# An antibody Fv against a Variovorax thiol:disulfide interchange protein, change by change

The target is the thiol:disulfide interchange protein from Variovorax, and the binder is an antibody Fv made of a VH and a VL chain, each numbered sequentially from its first residue.

Target sequence: MLPSAFAQRRSDSVEGRFGKLDGMRFEQLPFQDAIKVVHGDGKRQIAVFSDPNCGHCKRVDKDLKALGNVTVHVFLYPVLGEDSSAKARNLWCGGRNRAAAWEAWIEKGAEPTSSAGGCDTSALQRNAALGRRLGIRGTPALVFGDGTFVPGAIPVRWIEQLLATGRS

Starting design: VH: QVQLVQSGAEVKKPGSSVKVSCKASGGSSFNYLYEVSWVRQAPGQGLEWMGGIITIFDETNYAQKFQGRVTITADESTSTAYMELSSLRSEDTAVYYCARLDLSTSSFVWGQGTTVTVSS VL: DIQMTQSPSSVSTSVGDRVTITCRASQDIYFQLAWYQQKPGKAPKLLIYDADTLESGVPSRFSGSGSGTDFTLTISTLQPEDFATYYCQQNYDLLLTFGGGTKVDIK

Computed backbone of the complex, before any changes:
């Protein structure tokens, strides 16, 4: 939901415009802590802070797949309770192909399960700290390649417009 | 909850223009439009999308049938969208709806409609 | 422009019957489809968004399904108040389009 989020824009914000990351470029995001999902040629870039149980997060992920030609960096950001936290741990620790596990959960509801053995979940703690630094109060939160920050879900036709301007 | 209130019914002569307003209001201090579509419905007919404005991109799109006769504008400071249709003919007699995007559903909430009658 | 084709254009049926309305897009629109109900003299009302998600307050006898190019609205047990015209609308493209509508008459 975006109505109140427009009031959180940076010092140069104008009503009806999205803000940008202040003091951080898109390329400075800790992508090693994200699930990387590549659609098509992957040339356009987006980062998404996403809770596994968030319905709008699921829609944004499906929209990004439909648009194609985009690399999606999914920063797991469980904020809806313990089930979300458990799913985030299972997705991060579920084996070699986190992108496939994420897509199976989003598209088919395939419950994520973790692999046996110890798994370092410190990325999830770093994502929580990063989200606080960026002022993320809910999911999804979208960061485009040009640094445009959108604190909620938007229509697929709007995402396409922002991807077109955010090419690296 | 945001409500859309449109300007009142109009009777126009062929060849003239009409401008319909659509104001967003409600219990909130912010009534941002985000995106407004204009849709008409002639008597006994279906819904016909005329065009829309995405205020956040300052982008206006028109259905080809109306290109050159319709102008859609918006003023976010007053939370009001406008649609002007020129060179009116009798077949432009219709109810004209504004519809504002609801981001939670990516779908539209509609105004009450404005009847425009074109007759000599 | 993305063409939206609804069928049937009208249906006469009885209270309690199952009603199925189809909508076809001229290209892949994925899940980007809404269904609206319109009663005479009233503005359209949202029933279903994202092809299959019920709007708040809509009775559970309404359901939506489909993806890609083929979509269906189903009324599982028709009620007298469901007499209306139903429209699909794609919101995938910047140029929005509606189906031609389906008028549901009881009897």

All structures and rankings below were computed, not measured, so experiments might show different effects on binding.

## VL Asp50Tyr/Asn91Leu/Asp93Asn

The first variant carried three changes in the VL chain of the starting design. Asp50, in CDR-L2, packed on the target's Arg59 and formed a salt bridge with it. In CDR-L3, Asn91 made a hydrogen bond to the target's Arg157 through its backbone, while Asp93 sat at the edge of that same arginine.

This variant ranked better than the starting design in silico and became the parent, the design that later variants were built on and compared with. Tyr50 still packed on Arg59, though without the salt bridge. Leu91 kept the backbone hydrogen bond, and Asn93 stayed at the edge of Arg157. The pose shifted, and VH Ser104 and Ser106 lost their hydrogen bonds to Arg59. The broad aromatic ring of Tyr50 may cover Arg59 well, but the three changes were not tested apart.

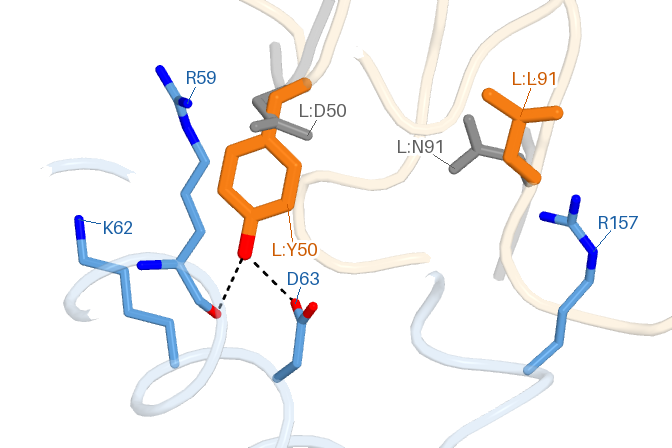
VL Asp50Tyr and Asn91Leu, with the old side chains in gray, the new ones in orange and the target's Arg59, Lys62, Asp63 and Arg157 in blue. These views use one predicted model apiece and draw its polar contacts as dashes; the text follows the consensus of the predictions, so the two can differ.

## VH Tyr34Phe/VL Tyr49Ile

VH Tyr34, in CDR-H1, packed on the target's Trp158. VL Tyr49, a framework residue, only grazed Arg59. Here the first became phenylalanine and the second isoleucine.

The variant ranked far worse than the parent, which was kept. The model could not place it on the target with confidence, so there are no new contacts to read. Nothing here explains the drop or says which change caused it.

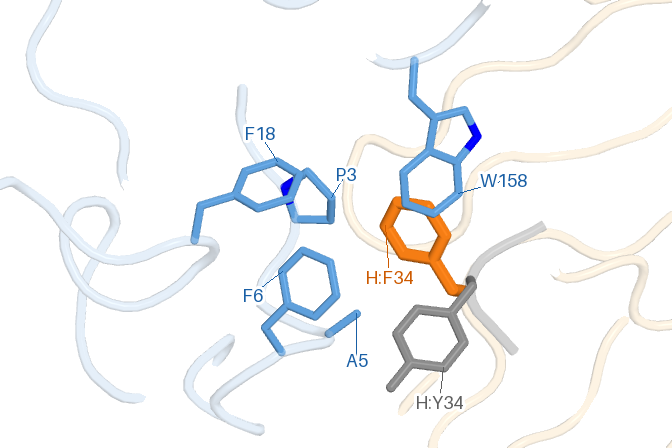
VH Tyr34Phe laid onto the earlier design's pose, near the target's Pro3, Ala5, Phe6, Phe18 and Trp158.

## VL Tyr50Arg/Leu96Ile

Both changes were in VL. Tyr50 packed on the target's Arg59, and Leu96, in CDR-L3, packed on Arg157.

In silico, the pair underperformed the parent by a wide margin and was dropped. Again no reliable pose emerged. A likely contributor is charge: Arg50 would bring a second positive group towards Arg59. The Leu96Ile change came along with it, however, so its share is unknown.

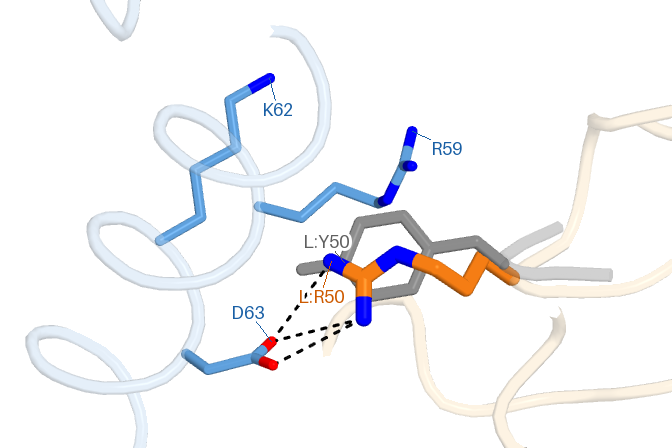
VL Tyr50Arg beside the target's Arg59, Lys62 and Asp63.

## VH Thr55Met

This single change was in CDR-H2, where Thr55 had no steady contact with the target.

The variant ranked far worse, and the parent stayed in place. Met55 reached only the fringe of the target's Arg17, and the pose shifted. VH Glu35 now packed on Trp158 and VH Glu76 formed a salt bridge with Arg17, but VH Leu103 lost its packing on Trp158. Methionine is larger than threonine, and its bulk may have disturbed the fit; the added salt bridge did not make up for it in the ranking.

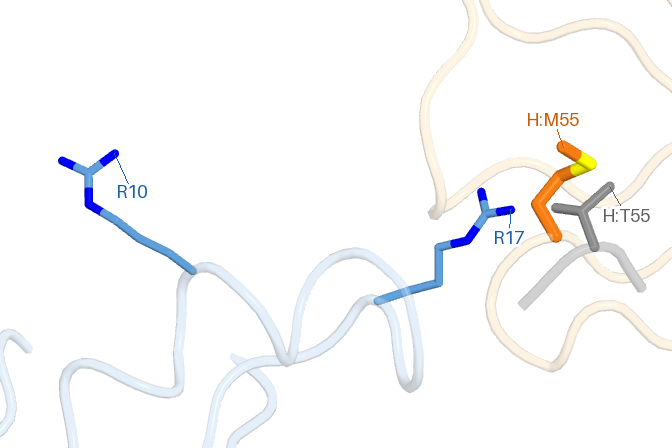
VH Thr55Met with the target's Arg10 and Arg17.

## VH Ile56Leu

Ile56, also in CDR-H2, packed on the target's Phe18 and Trp158. Leucine has the same number of atoms and is just as nonpolar, but it branches at a different point.

Despite that similarity, the variant underperformed the parent heavily in silico and was not carried forward. The model gave no trustworthy pose, so the contacts cannot show why so small a change cost so much.

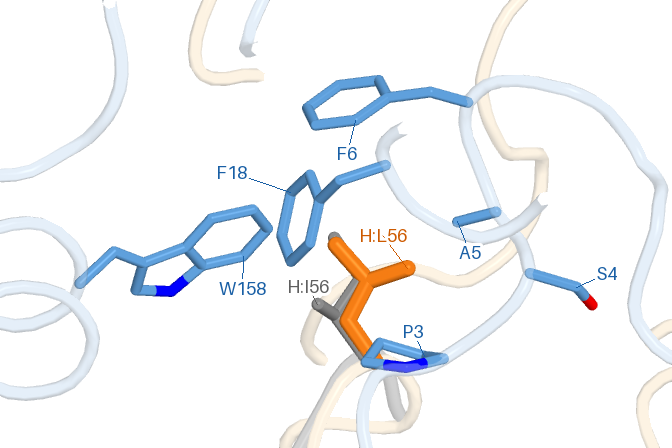
VH Ile56Leu laid onto the earlier design's pose, near the target's Pro3, Ser4, Ala5, Phe6, Phe18 and Trp158.

## VH Ile54Phe/VL Tyr30Phe

VH Ile54, in CDR-H2, packed on the target's Trp158. VL Tyr30, in CDR-L1, packed on Ala66. Both became phenylalanine.

The double variant ranked far worse than the parent, which remained the best design. VL Phe30 still packed on Ala66, but VH Phe54 no longer packed on Trp158 and merely brushed Arg157. The pose shifted, and VH Glu59 lost its hydrogen bond to Gln161. The larger ring at position 54 may fit poorly beside Trp158, although this pair cannot separate the two changes.

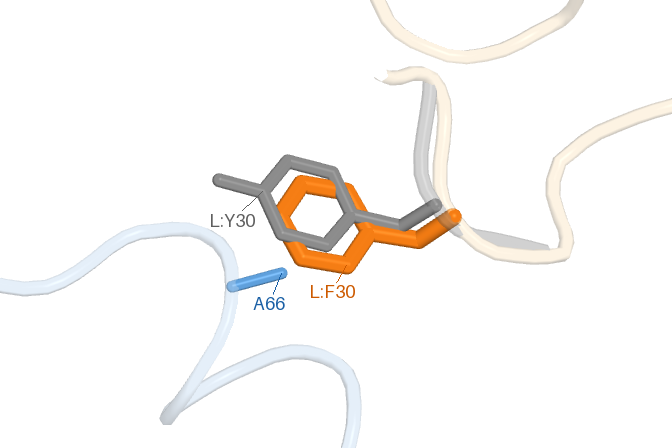
VL Tyr30Phe against the target's Ala66.

## VH Phe57Gly/VL Leu96Val

VH Phe57, in CDR-H2, packed on three target residues: Trp158, Gln161 and Leu162. VL Leu96 packed on Arg157. The first became glycine, the second valine.

Far worse was the ranking once more, and the parent was retained. No confident placement was found. Glycine has no side chain with which to cover those three residues, which probably hurt, while the effect of the milder trim at VL 96 cannot be separated out.

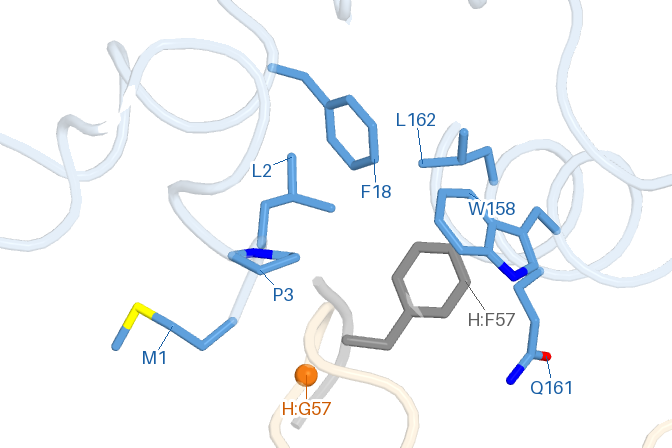
VH Phe57Gly laid onto the earlier design's pose, near the target's Met1, Leu2, Pro3, Phe18, Trp158, Gln161 and Leu162.

## VH Tyr32Pro/VH Ile56Phe/VL Tyr50Asp

Three changes came together here. VH Tyr32, in CDR-H1, sat at the edge of the target's Phe6. VH Ile56 packed on Phe18 and Trp158, and VL Tyr50 on Arg59. The last change restored the aspartate of the starting design, which had formed a salt bridge with Arg59.

The triple variant underperformed in silico by a large margin, leaving the parent unchanged. The model offered no pose it was sure of, so the salt bridge cannot be assumed to have returned. Phe56 is bulkier than isoleucine and may have been crowded, but any of the three changes could be responsible.

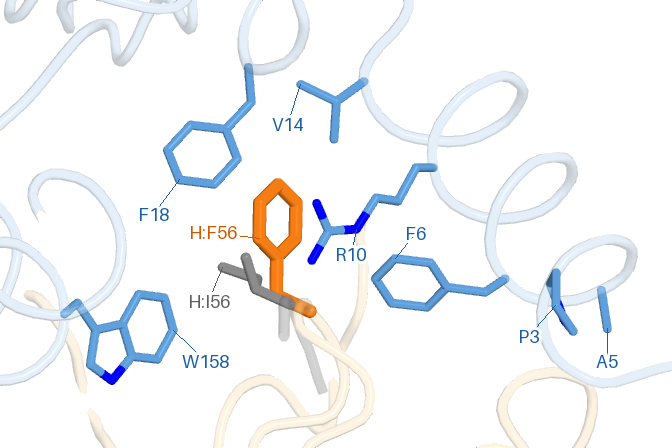
VH Ile56Phe near the target's Pro3, Ala5, Phe6, Arg10, Val14, Phe18 and Trp158.

## VH Tyr34Leu

VH Tyr34, still packed on the target's Trp158 in the parent, was changed alone, this time to leucine.

The variant outperformed the parent in silico and took its place. Leu34 kept the packing on Trp158. Nearby, VH Leu103 gained a contact with Ile154 and gave up its own with Trp158. A smaller, nonpolar side chain may simply sit more comfortably against Trp158 than a large aromatic one.

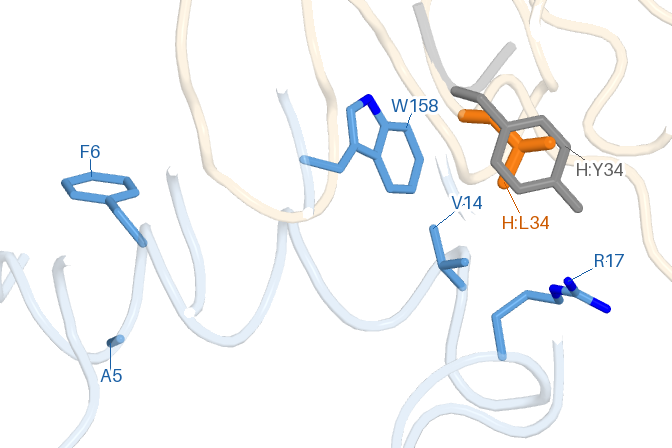
VH Tyr34Leu near the target's Ala5, Phe6, Val14, Arg17 and Trp158.

## VH Thr60Val/VL Tyr49Glu

Neither residue had a steady contact with the target in the new parent. VH Thr60 lies in CDR-H2, and VL Tyr49 in the framework.

Together the two changes ranked better, and this variant became the parent. VL Glu49 formed a salt bridge with the target's Arg59, while VH Val60 still made no steady contact. VH Leu103 now packed on Pro155 and Trp158. The pairing of opposite charges at Arg59 is the likeliest source of the gain, though Thr60Val was never tested on its own.

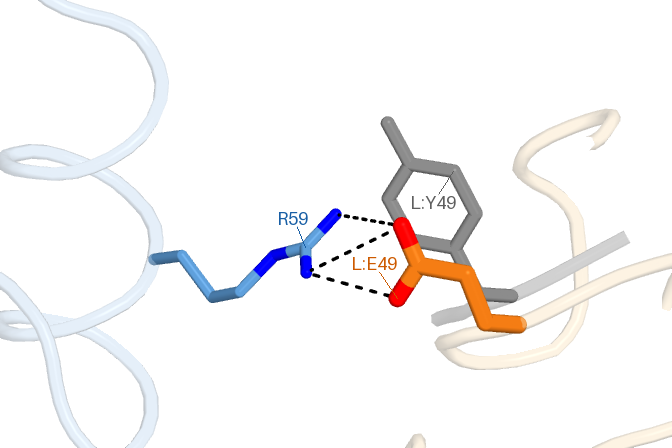
VL Tyr49Glu beside the target's Arg59.

## VH Leu34Tyr

This change put the original tyrosine back at VH 34, where Leu34 packed on the target's Trp158. Everything else stayed as in the parent.

It ranked far worse, so Leu34 was kept. Tyr34 only skimmed Trp158, and the pose shifted. VH Glu35 lost its hydrogen bond to Trp158, VH Leu101 lost its packing there, and VL Glu49 lost its salt bridge with Arg59. The extra size of tyrosine probably fits this spot less well than leucine does.

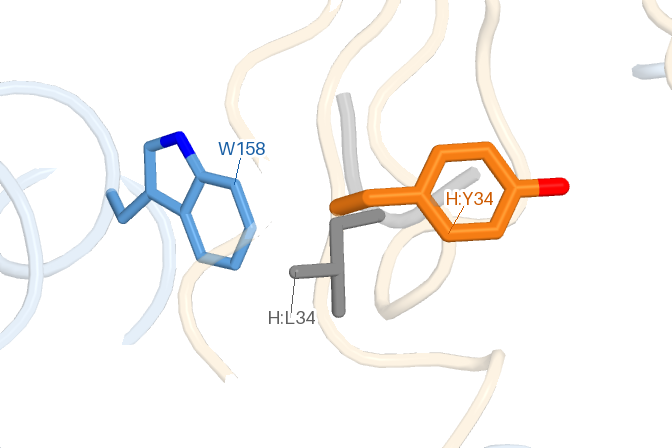
VH Leu34Tyr at the target's Trp158, with the old binder laid onto the new pose.

## VL Leu91Gln

VL Leu91, in CDR-L3, made its hydrogen bond to the target's Arg157 through its backbone. The variant swapped the nonpolar side chain for a polar one.

The two designs ranked about level in silico, and the parent was retained. Gln91 made the same backbone hydrogen bond. Since that contact does not use the side chain, the swap may matter little.

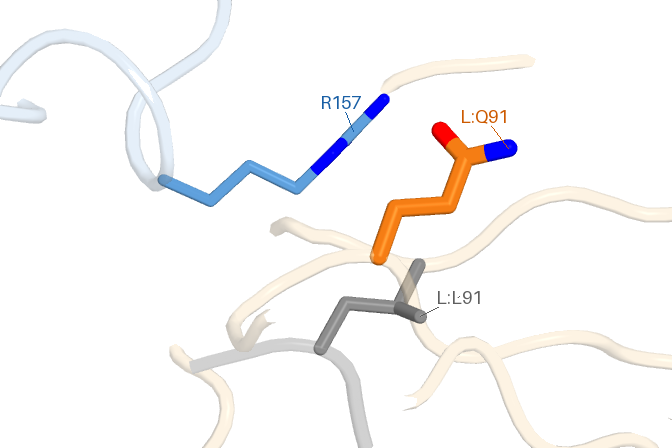
VL Leu91Gln beside the target's Arg157.

## VH Ser104Ala/VL Tyr50Gln/VL Leu94Val

VH Ser104, in CDR-H3, had no steady contact with the target. VL Tyr50 packed on Arg59 and made a hydrogen bond to Asp63. VL Leu94, in CDR-L3, packed on Arg157 and Gln161.

This trio ranked far worse than the parent and was set aside. Gln50 still packed on Arg59 but lost the bond to Asp63. Val94 held on to Arg157 but not Gln161, and Ala104 came only to the margin of His56. Smaller side chains at VL 50 and 94 probably cover less of the target, but the blame cannot be divided among the three.

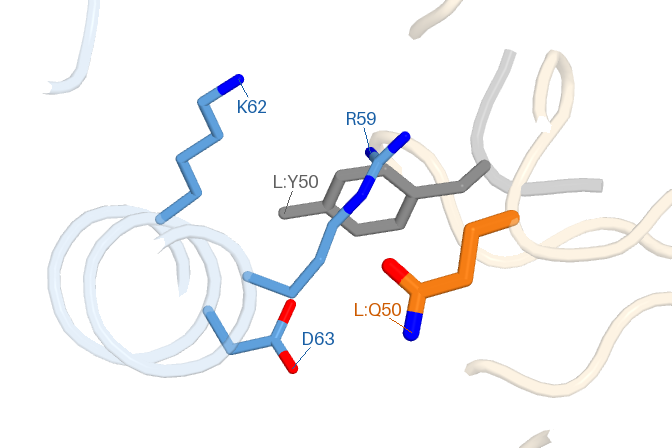
VL Tyr50Gln beside the target's Arg59, Lys62 and Asp63.

## VH Ile56Leu/VL Tyr92Lys

VH Ile56 packed on the target's Phe18 and Trp158, as before. VL Tyr92, in CDR-L3, packed on Leu67.

The variant performed about as well as the parent in silico, and the parent was kept. Leu56 packed on Val14 and Arg17 as well as Phe18 and Trp158. Lys92 left Leu67 and reached only the edges of Val156 and Arg157, while VL Tyr50 gained packing on Asp63. Wider contact at VH 56 may have offset the weaker contact at VL 92, but the pair cannot settle this.

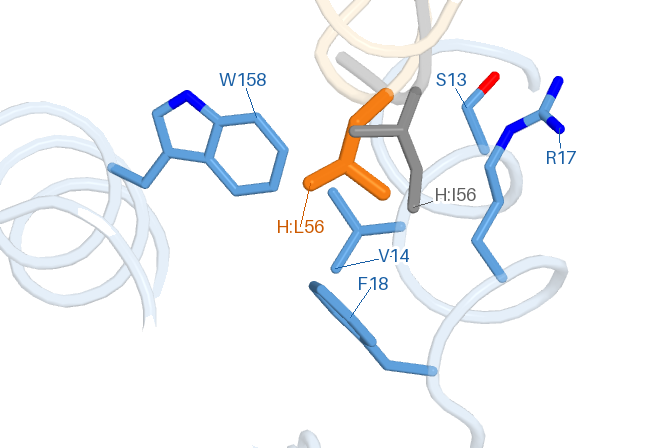
VH Ile56Leu near the target's Ser13, Val14, Arg17, Phe18 and Trp158, with the old binder laid onto the new pose.

## VH Ile54Phe

VH Ile54 packed on the target's Trp158. Its change to phenylalanine, seen earlier alongside another, was made here alone.

It ranked far worse, and the parent stood. Phe54 barely met Trp158, and the pose shifted. This time the loss belongs to position 54 alone, and the larger ring is again the probable reason.

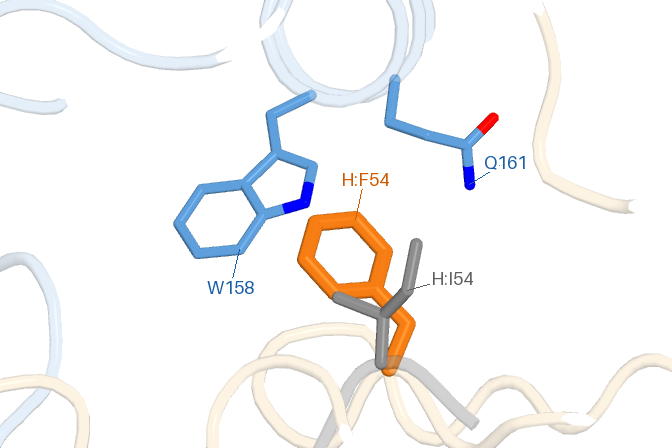
VH Ile54Phe near the target's Trp158 and Gln161.

## The final design

The best design overall was the parent formed by VH Thr60Val/VL Tyr49Glu. It also carries VH Tyr34Leu and VL Asp50Tyr/Asn91Leu/Asp93Asn, and it ranks far better than the starting design in silico.

Final design: VH: QVQLVQSGAEVKKPGSSVKVSCKASGGSSFNYLLEVSWVRQAPGQGLEWMGGIITIFDEVNYAQKFQGRVTITADESTSTAYMELSSLRSEDTAVYYCARLDLSTSSFVWGQGTTVTVSS VL: DIQMTQSPSSVSTSVGDRVTITCRASQDIYFQLAWYQQKPGKAPKLLIEYADTLESGVPSRFSGSGSGTDFTLTISTLQPEDFATYYCQQLYNLLLTFGGGTKVDIK

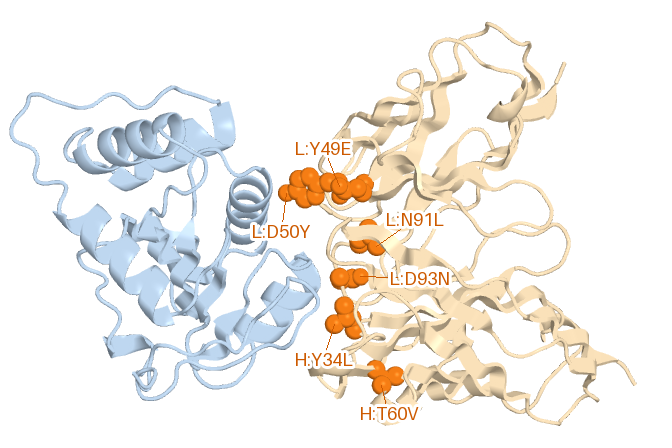
The whole final complex, with the target in pale blue, the binder in pale orange and the side chains that differ from the start as orange spheres.

## What this target wants from a binder

The predictions favor a nonpolar VH surface around the target's Trp158. Leu34, Ile54, Ile56, Phe57, Leu101 and Leu103 all pack there, and Glu35 adds a hydrogen bond to it and a salt bridge with Arg157. Size matters: Tyr34 and Phe54 each ranked far worse when tested alone. So did Met55, beside this cluster. Position 56 is less settled, since leucine ranked far worse in an early parent but level in a later one, where VL Tyr92Lys came with it. Gly57 is best avoided, though it was tested only with another change.

On the VL side, the predictions favor a negative charge at 49 and tyrosine at 50, both meeting Arg59. Arginine, aspartate and glutamine at 50 all appeared in variants that ranked far worse, but never alone. Leu94 and Leu96 pack on Arg157, and the variants that altered them also fell, again with other changes present. Position 91 seems tolerant, because its contact comes from the backbone.